The target is a DUF922 domain-containing protein from a Pseudorhodobacter species, possibly a single domain of it: MEVIPMEVRLSLSPPRRTTYRVSDPTLIGVHRLLDARPEWRRYSGTLQCRPAAARITVSLRPLIELPEWPEYRAASSADQRIWDQMIRALSQHEDNHHAISLRLINDFKADVERATTPMDRRTMRRRCVQLTRDHVAEQQAYDRRSAHGANEGVSLP

The starting design is an 89-residue minibinder: MEVSWSDLSEEQKEEFQELYEEVEIEVKKLFENEDDEELEEFLDEVEKEFYEKFGLPVLGPSLKFDGDVSLYLYFDDEDLETYYGETPE

Co-folded model of the target and the binder:
Amino acid sequence: MEVIPMEVRLSLSPPRRTTYRVSDPTLIGVHRLLDARPEWRRYSGTLQCRPAAARITVSLRPLIELPEWPEYRAASSADQRIWDQMIRALSQHEDNHHAISLRLINDFKADVERATTPMDRRTMRRRCVQLTRDHVAEQQAYDRRSAHGANEGVSLP
Amino acid sequence: MEVSWSDLSEEQKEEFQELYEEVEIEVKKLFENEDDEELEEFLDEVEKEFYEKFGLPVLGPSLKFDGDVSLYLYFDDEDLETYYGETPE
Repeated sequence: MEVIPMEVRLSLSPPRRTTYRVSDPTLIGVHRLLDARPEWRRYSGTLQCRPAAARITVSLRPLIELPEWPEYRAASSADQRIWDQMIRALSQHEDNHHAISLRLINDFKADVERATTPMDRRTMRRRCVQLTRDHVAEQQAYDRRSAHGANEGVSLP
Repeated sequence: MEVSWSDLSEEQKEEFQELYEEVEIEVKKLFENEDDEELEEFLDEVEKEFYEKFGLPVLGPSLKFDGDVSLYLYFDDEDLETYYGETPE
């Protein structure tokens, strides 16, 4: 008699990184334009958790979008420094979101693979729903405690 | 009696898609309301209905990070081979 452990297969993409342009001659104007957008400090993408006959498949396809300031080279050194510090903080903030996704997925994999008997499909589906709910909750909690990065240096005048 | 997605007619695929869209709205509602017991009961009914109507196995949810939850379609041919062993000729 052979015990076959539960398997979780991962298909994890690195974050797709894109930029969008925010054009104004001043940093105050850029900040106003950013705040007029629906969301500019945003980590997005898709998390899928799929039960199968003998395994669960988890895929992650994250997207990180950062603003680009075309007038940067014409700005003062002081404003360039402020922008650089904000972009560095924003990039780290979005990378922290990605790290939360990875932690939750890896913890899920370790937890499921500790099972010594096969899970039925309904149990696997319940575990996938729980992973999905945990991901929403943890990502929201991070944004609440970081004030969407404001406490981490994601700020403009 | 189970079938693959590729065994469905184009009309059946269209009917599947229409039902899927209706189900997705309800899944999102139950997920957002945090009604997990009702969500599990609804997903049981969905899996039964899709299997009875189309012969296709089991769907699960997926998450878009901007707050959307949608059904995940399990039954592409690769997953069906894994689930059932071998694809019939």

The site combines a target strand, Tyr43 to Pro51, with an arginine-rich target helix, Arg121 to Gln140. The binder's first strand pairs with the target strand through backbone hydrogen bonds, while its two helices lie against the target helix. All structures and binding outcomes here are computed predictions, with no affinity measurements behind them.

## Trial 1: E47Q and L63K

Binder Glu47, in the second helix, forms a salt bridge with target Arg125. Binder Leu63, in the first strand, pairs with the backbone of target Leu47 and rests against Thr132, His135 and Val136. If we introduce E47Q and L63K, we see much looser predicted binding. No reliable pose emerges. Placing a charge in a largely nonpolar spot and losing a salt bridge could both contribute.

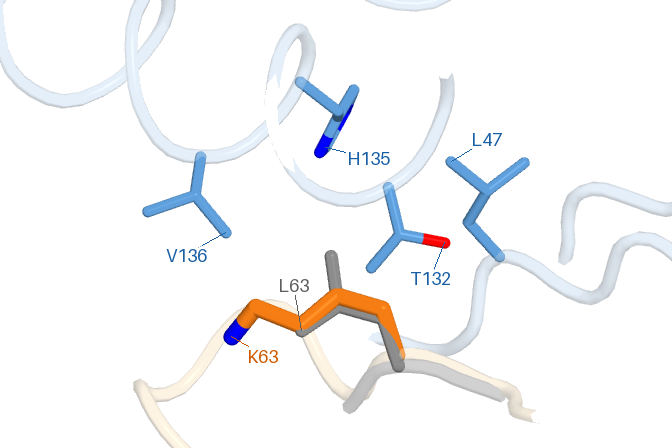
L63K is shown near target Leu47, Thr132, His135 and Val136, with the old side chain gray, the new one orange and target residues blue. Each close-up shows one of several predicted models, with close polar atoms joined by dashes; the discussion ignores those that don't recur across predictions.

## Trial 2: F31H and L39E

Binder Phe31, in the first helix, lies against target Thr132, Arg133 and Val136, with a backbone hydrogen bond to Arg133. Binder Leu39, in the second helix, grazes target Val129 and Arg133. The F31H and L39E variant appears, in the prediction, to bind far less strongly than the running best. Both new residues engage target Arg133, by a hydrogen bond and a salt bridge respectively, but position 31 loses Thr132 and Val136. Polar contacts may be a poor substitute for that packing.

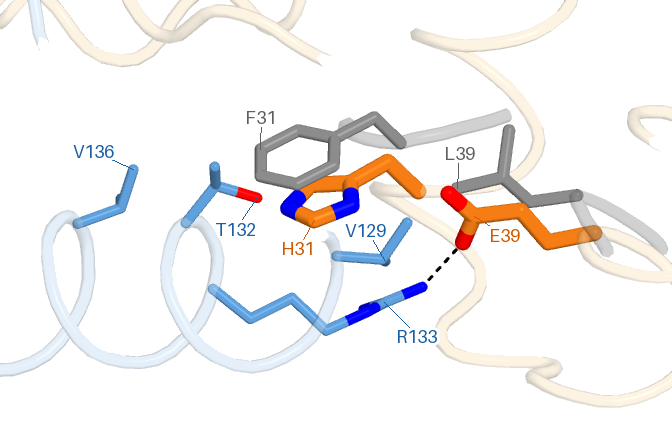
F31H and L39E are shown with target Val129, Thr132, Arg133 and Val136.

## Trial 3: K64S

Binder Lys64, in the first strand, only brushes target Gly45 and Thr46. The main point about K64S is that it leaves the predicted interaction essentially alone. Serine stays in faint contact with target Thr46, and packing elsewhere shows both gains and losses. This side chain probably contributes little, and the edit is not kept.

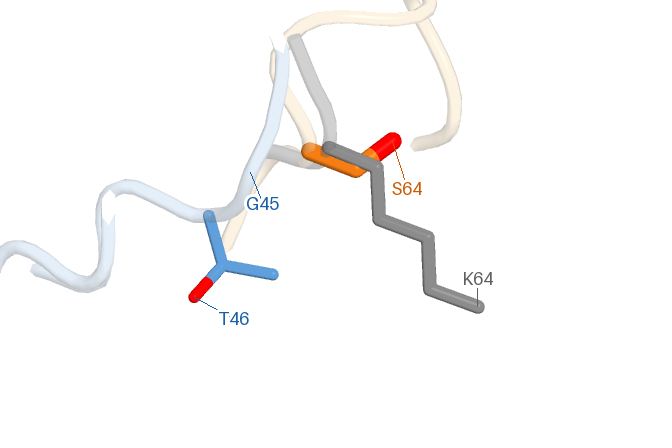
K64S is shown with target Gly45 and Thr46.

## Trial 4: Y72H

Binder Tyr72, in the second strand, lies against target Gln48 and Arg50 and hydrogen-bonds to the latter. According to the prediction, Y72H makes the binder no better or worse at holding the target. Histidine hydrogen-bonds to target Gln48, while binder Tyr74 takes up contact with target Arg50, perhaps compensating for the lost tyrosine.

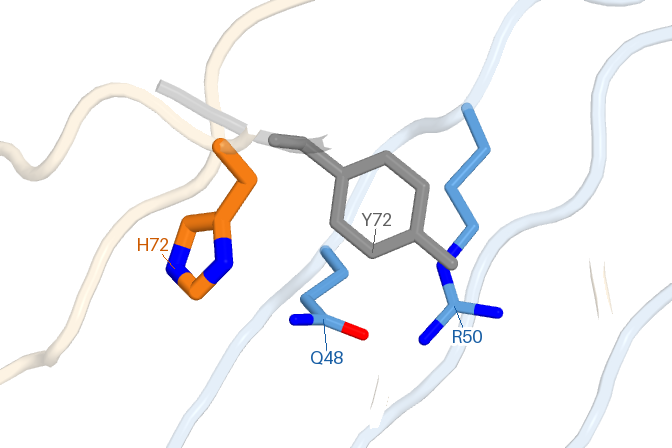
Y72H is shown with target Gln48 and Arg50.

## Trial 5: F65D

Binder Phe65, in the first strand, sits among target residues Tyr43 to Leu47, Leu60, Pro62 and His135, and pairs with the backbone of Gly45. If we introduce F65D, we see looser predicted binding. Aspartate merely skims target Gly45 and Thr46, and the backbone bond is gone. A short, charged side chain likely cannot fill this largely hydrophobic pocket.

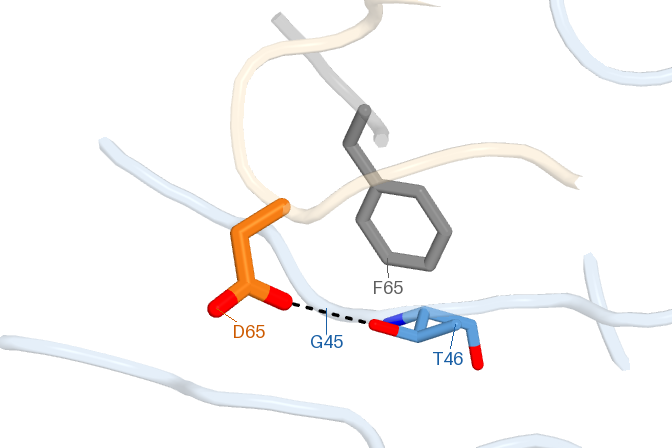
F65D is shown with target Gly45 and Thr46, the old binder overlaid on the new pose.

## Trial 6: F31L and Y74N

Binder Phe31 covers target Thr132, Arg133 and Val136, whereas binder Tyr74, in the second strand, hardly reaches target Pro51. The F31L and Y74N variant seems, as modelled, to bind less strongly than the running best. Asparagine meets target Arg50, but leucine makes only glancing contact with Val129 and Arg133. Leucine may lack the ring's reach, although the two edits are not separated.

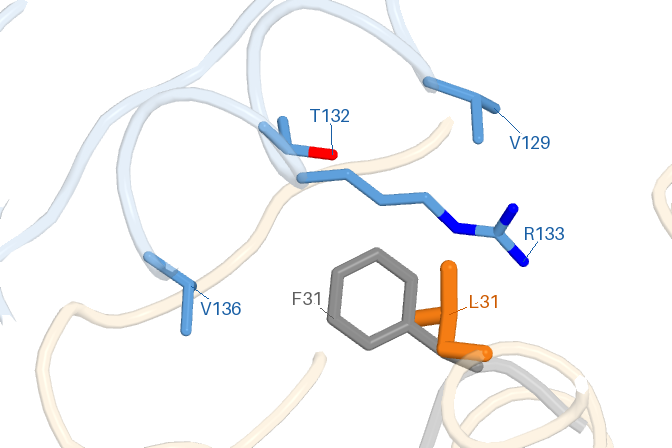
F31L is shown with target Val129, Thr132, Arg133 and Val136.

## Trial 7: L39W and L59E

Binder Leu39 lightly touches target Val129 and Arg133, and binder Leu59, in the first strand, has no consistent target contact. The thing to know about L39W with L59E is that the pair greatly weakens the predicted interaction. The binder cannot be placed with confidence, so no contacts explain the loss. Tryptophan might crowd the interface, or glutamate might unsettle the strand.

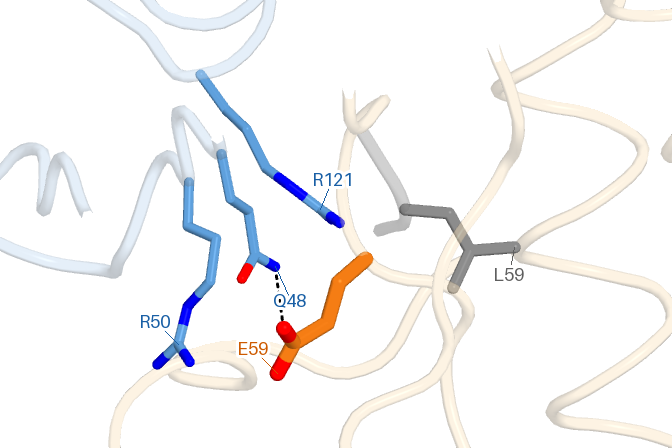
L59E is shown with target Gln48, Arg50 and Arg121.

## Trial 8: Y72E

Y72E puts an acid in place of the binder tyrosine that contacts target Gln48 and Arg50. According to the prediction, the binder holds the target about as well as before. Glutamate hydrogen-bonds to target Gln48 and forms a salt bridge with Arg50. Since tyrosine, histidine and glutamate fare alike, this position appears to accept varied hydrogen-bonding side chains.

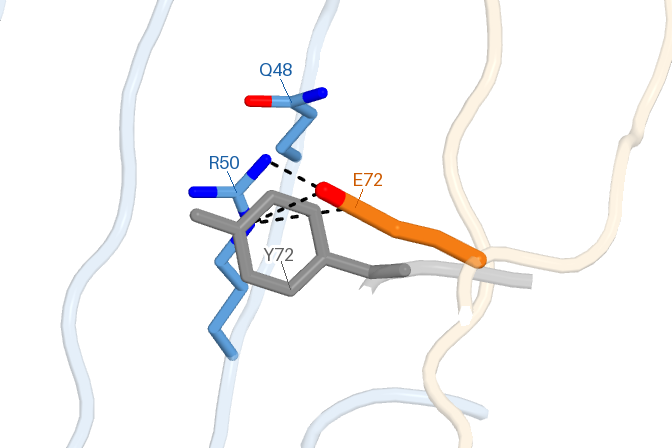
Y72E is shown with target Gln48 and Arg50.

## Trial 9: F31E and L59D

Acids replace binder Phe31, which rests on target Thr132, Arg133 and Val136, and binder Leu59, which has no regular target partner. If we introduce F31E and L59D, predicted binding becomes much looser. No dependable pose remains. Losing the ring is a plausible cause, even with a target arginine nearby to attract glutamate, but the charge at position 59 may also matter.

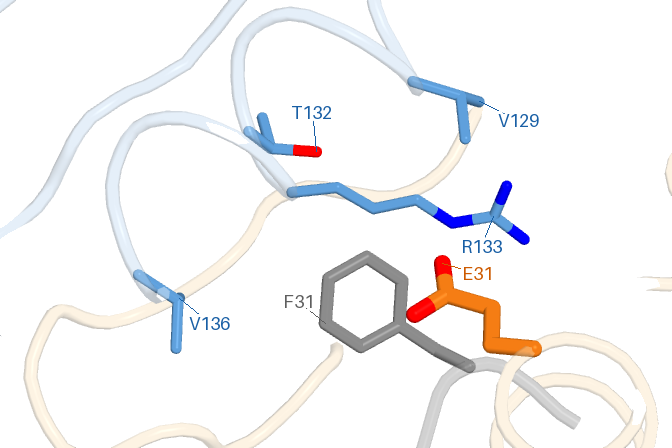
F31E is shown with target Val129, Thr132, Arg133 and Val136.

## Trial 10: F65R

Binder Phe65 fills the pocket lined by target Leu47, Leu60, Pro62 and His135. The F65R variant appears, by computation, to bind less strongly than the running best, still the starting design. Arginine touches target Ser44 and forms a salt bridge with target Glu65, but also approaches the like charge of target Arg42. The new ion pair apparently does not repay the lost pocket contacts.

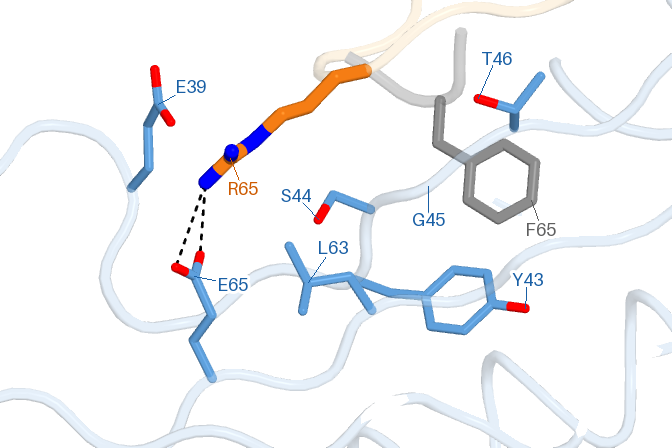
F65R is shown with target Glu39, Tyr43, Ser44, Gly45, Thr46, Leu63 and Glu65.

## Trial 11: V69P

Binder Val69, in the loop between the strands, makes no lasting contact with the target. The main point about V69P is that it strengthens the predicted interaction. Proline settles against target Val136, binder Leu71 reaches target Thr132, and binder Pro61 gains a backbone hydrogen bond with target Cys49. Proline's restricted backbone may hold the loop in a shape that seats both strands better. The edit is carried forward.

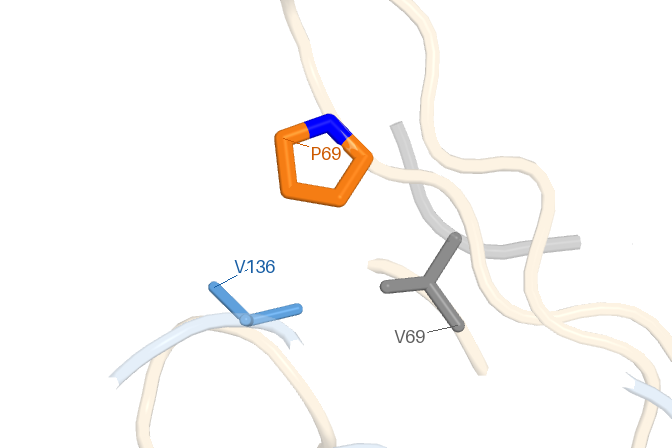
V69P is shown with target Val136, the old binder overlaid on the new pose.

## Trial 12: F65K

In the new running best, binder Phe65 contacts target Tyr43 to Leu47, Leu60 and His135. According to the prediction, F65K makes the binder far worse at holding the target. Lysine only grazes target Gly45 and Leu47, the pose shifts, and binder Pro61 loses its bond to target Cys49. Together with aspartate and arginine, this suggests that the pocket prefers a nonpolar ring to a charge of either sign.

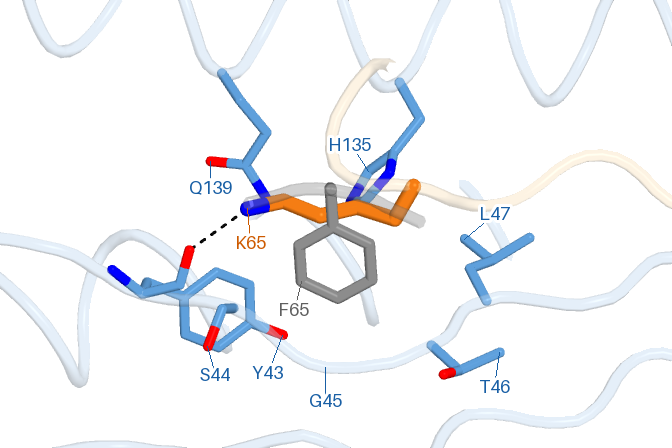
F65K is shown with target Tyr43 to Leu47, His135 and Gln139.

## Trial 13: F31R

Binder Phe31 now lies against target Thr132 and Arg133, keeping its backbone hydrogen bond to the latter. If we introduce F31R, we see much looser predicted binding. There is no trustworthy pose to inspect, though lost packing and repulsion from target Arg133 are plausible causes. This edit isolates position 31 and supports a role for the ring in the earlier paired losses.

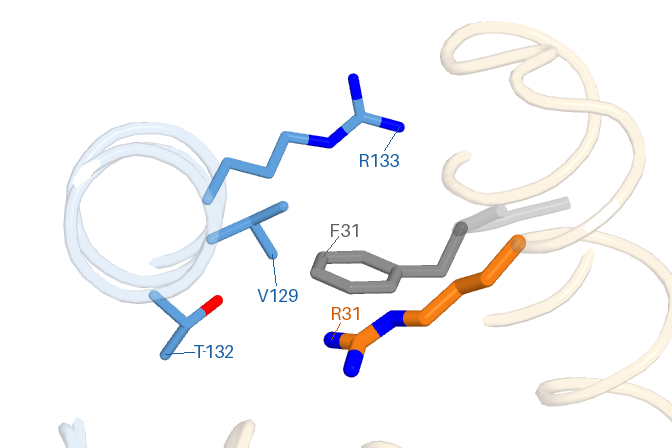
F31R is shown with target Val129, Thr132 and Arg133.

## Trial 14: D66G and G67E

In the loop after the first strand, binder Asp66 forms a salt bridge with target Arg42 and touches Ser44, while binder Gly67 has no steady partner. The D66G and G67E variant seems, as modelled, to bind more strongly than the running best. Glycine gives up the salt bridge, and glutamate rests against target Pro38. Binder Phe65 regains target Pro62, binder Pro61 meets target Val129, and binder Asp77 forms a salt bridge with target Arg50. Moving the flexible glycine may let the loop fit better, but neither edit can be credited alone. Both are carried forward.

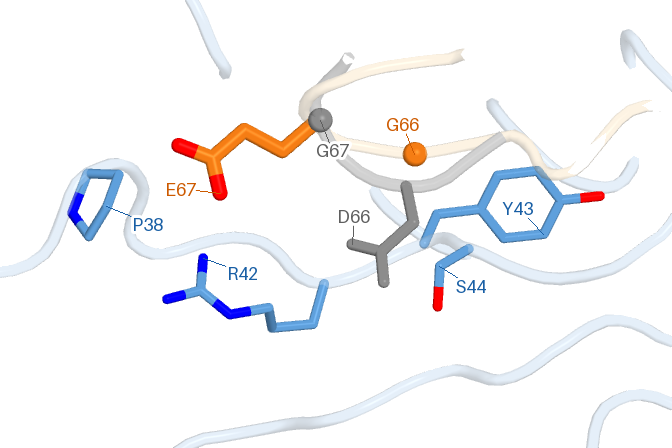
D66G and G67E are shown with target Pro38, Arg42, Tyr43 and Ser44.

## Trial 15: K64S

Beside the altered loop, binder Lys64 makes only marginal contact with target Gly45. The thing to know about K64S here is that the predicted interaction stays about the same. Serine brushes the same residue, again suggesting that this side chain matters little. The running best keeps lysine.

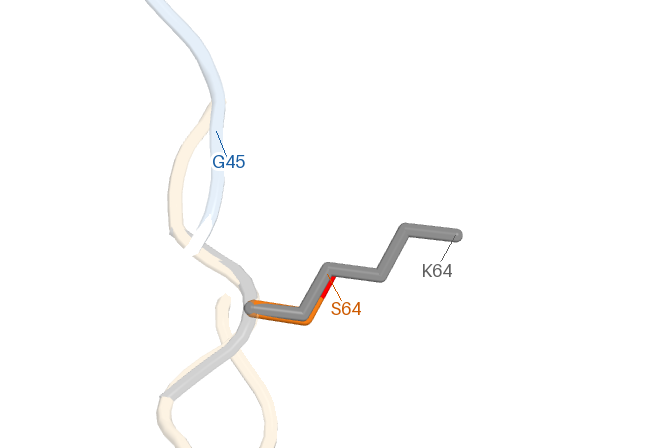
K64S is shown with target Gly45.

## Trial 16: L63I and K64S

Binder Leu63 nestles among target Leu47, Thr132, His135 and Val136, while binder Lys64 skims target Gly45. According to the prediction, L63I with K64S makes the binder much worse at holding the target. Isoleucine keeps the backbone pairing but loses target His135 and Val136, and binder Phe65 loses target Pro62. Because K64S alone changes little, the likely cause is isoleucine's shape, by itself or in combination with serine.

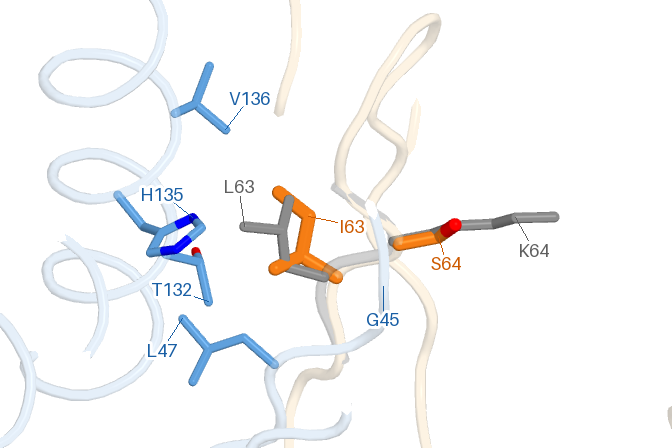
L63I and K64S are shown with target Gly45, Leu47, Thr132, His135 and Val136.

## Trial 17: L63I

Only binder Leu63 changes here, where it spans from target Leu47 to Thr132, His135 and Val136. If we introduce L63I, we see looser predicted binding. Isoleucine retains these contacts except His135, so branching nearer the backbone probably costs some reach. The loss is smaller than with K64S added, hinting that an otherwise neutral edit can matter once its neighbour changes.

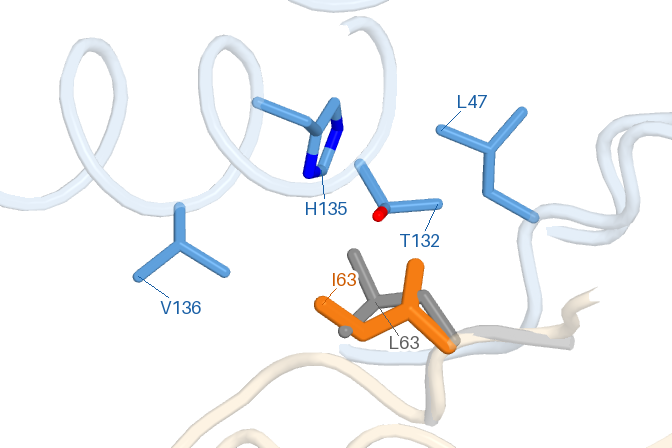
L63I is shown with target Leu47, Thr132, His135 and Val136.

## The final design and what the target favors

The overall best design carries D66G, G67E and V69P, and is predicted to bind far better than the start, with a confidently modelled interface.

Final sequence: MEVSWSDLSEEQKEEFQELYEEVEIEVKKLFENEDDEELEEFLDEVEKEFYEKFGLPVLGPSLKFGEDPSLYLYFDDEDLETYYGETPE

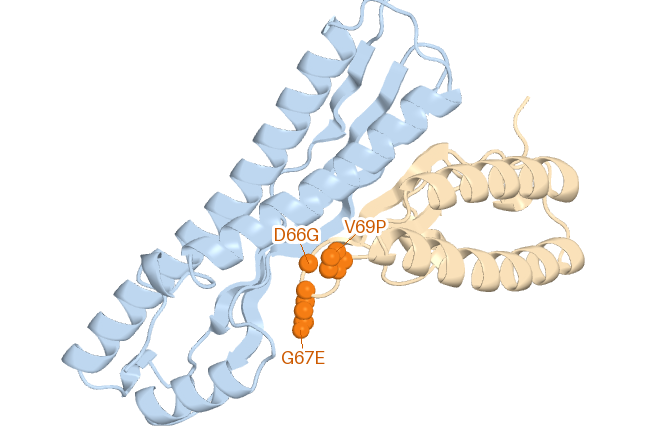
The final complex is shown with the target pale blue, the binder pale orange and side chains that differ from the start as orange spheres.

The predictions favor a binder strand that pairs with target Gly45, Leu47 and Cys49, supported by well-fitted hydrophobic side chains. Binder position 65 does best with phenylalanine in the pocket by target Leu60, Pro62 and His135. Position 63 prefers leucine even to its isomer isoleucine, and position 31 favors phenylalanine across target Thr132, Arg133 and Val136.

Around this core, binder Asp36, Glu40, Asp44 and Glu47 complement the arginines of the target helix, though no trial isolates their contribution. Position 72 tolerates the polar alternatives tried, and position 64 accepts serine as a lone edit. The predicted gains come from the loop between the strands, with glycine at 66 and glutamate at 67 together, and proline at 69.

The predictions argue against charges at binder positions 31 and 65, against changing the shape of Leu63, and against trading broad packing for a salt bridge. Lysine at 63, acids at 59, and glutamate or tryptophan at 39 also warrant caution, although each is tested only alongside another edit.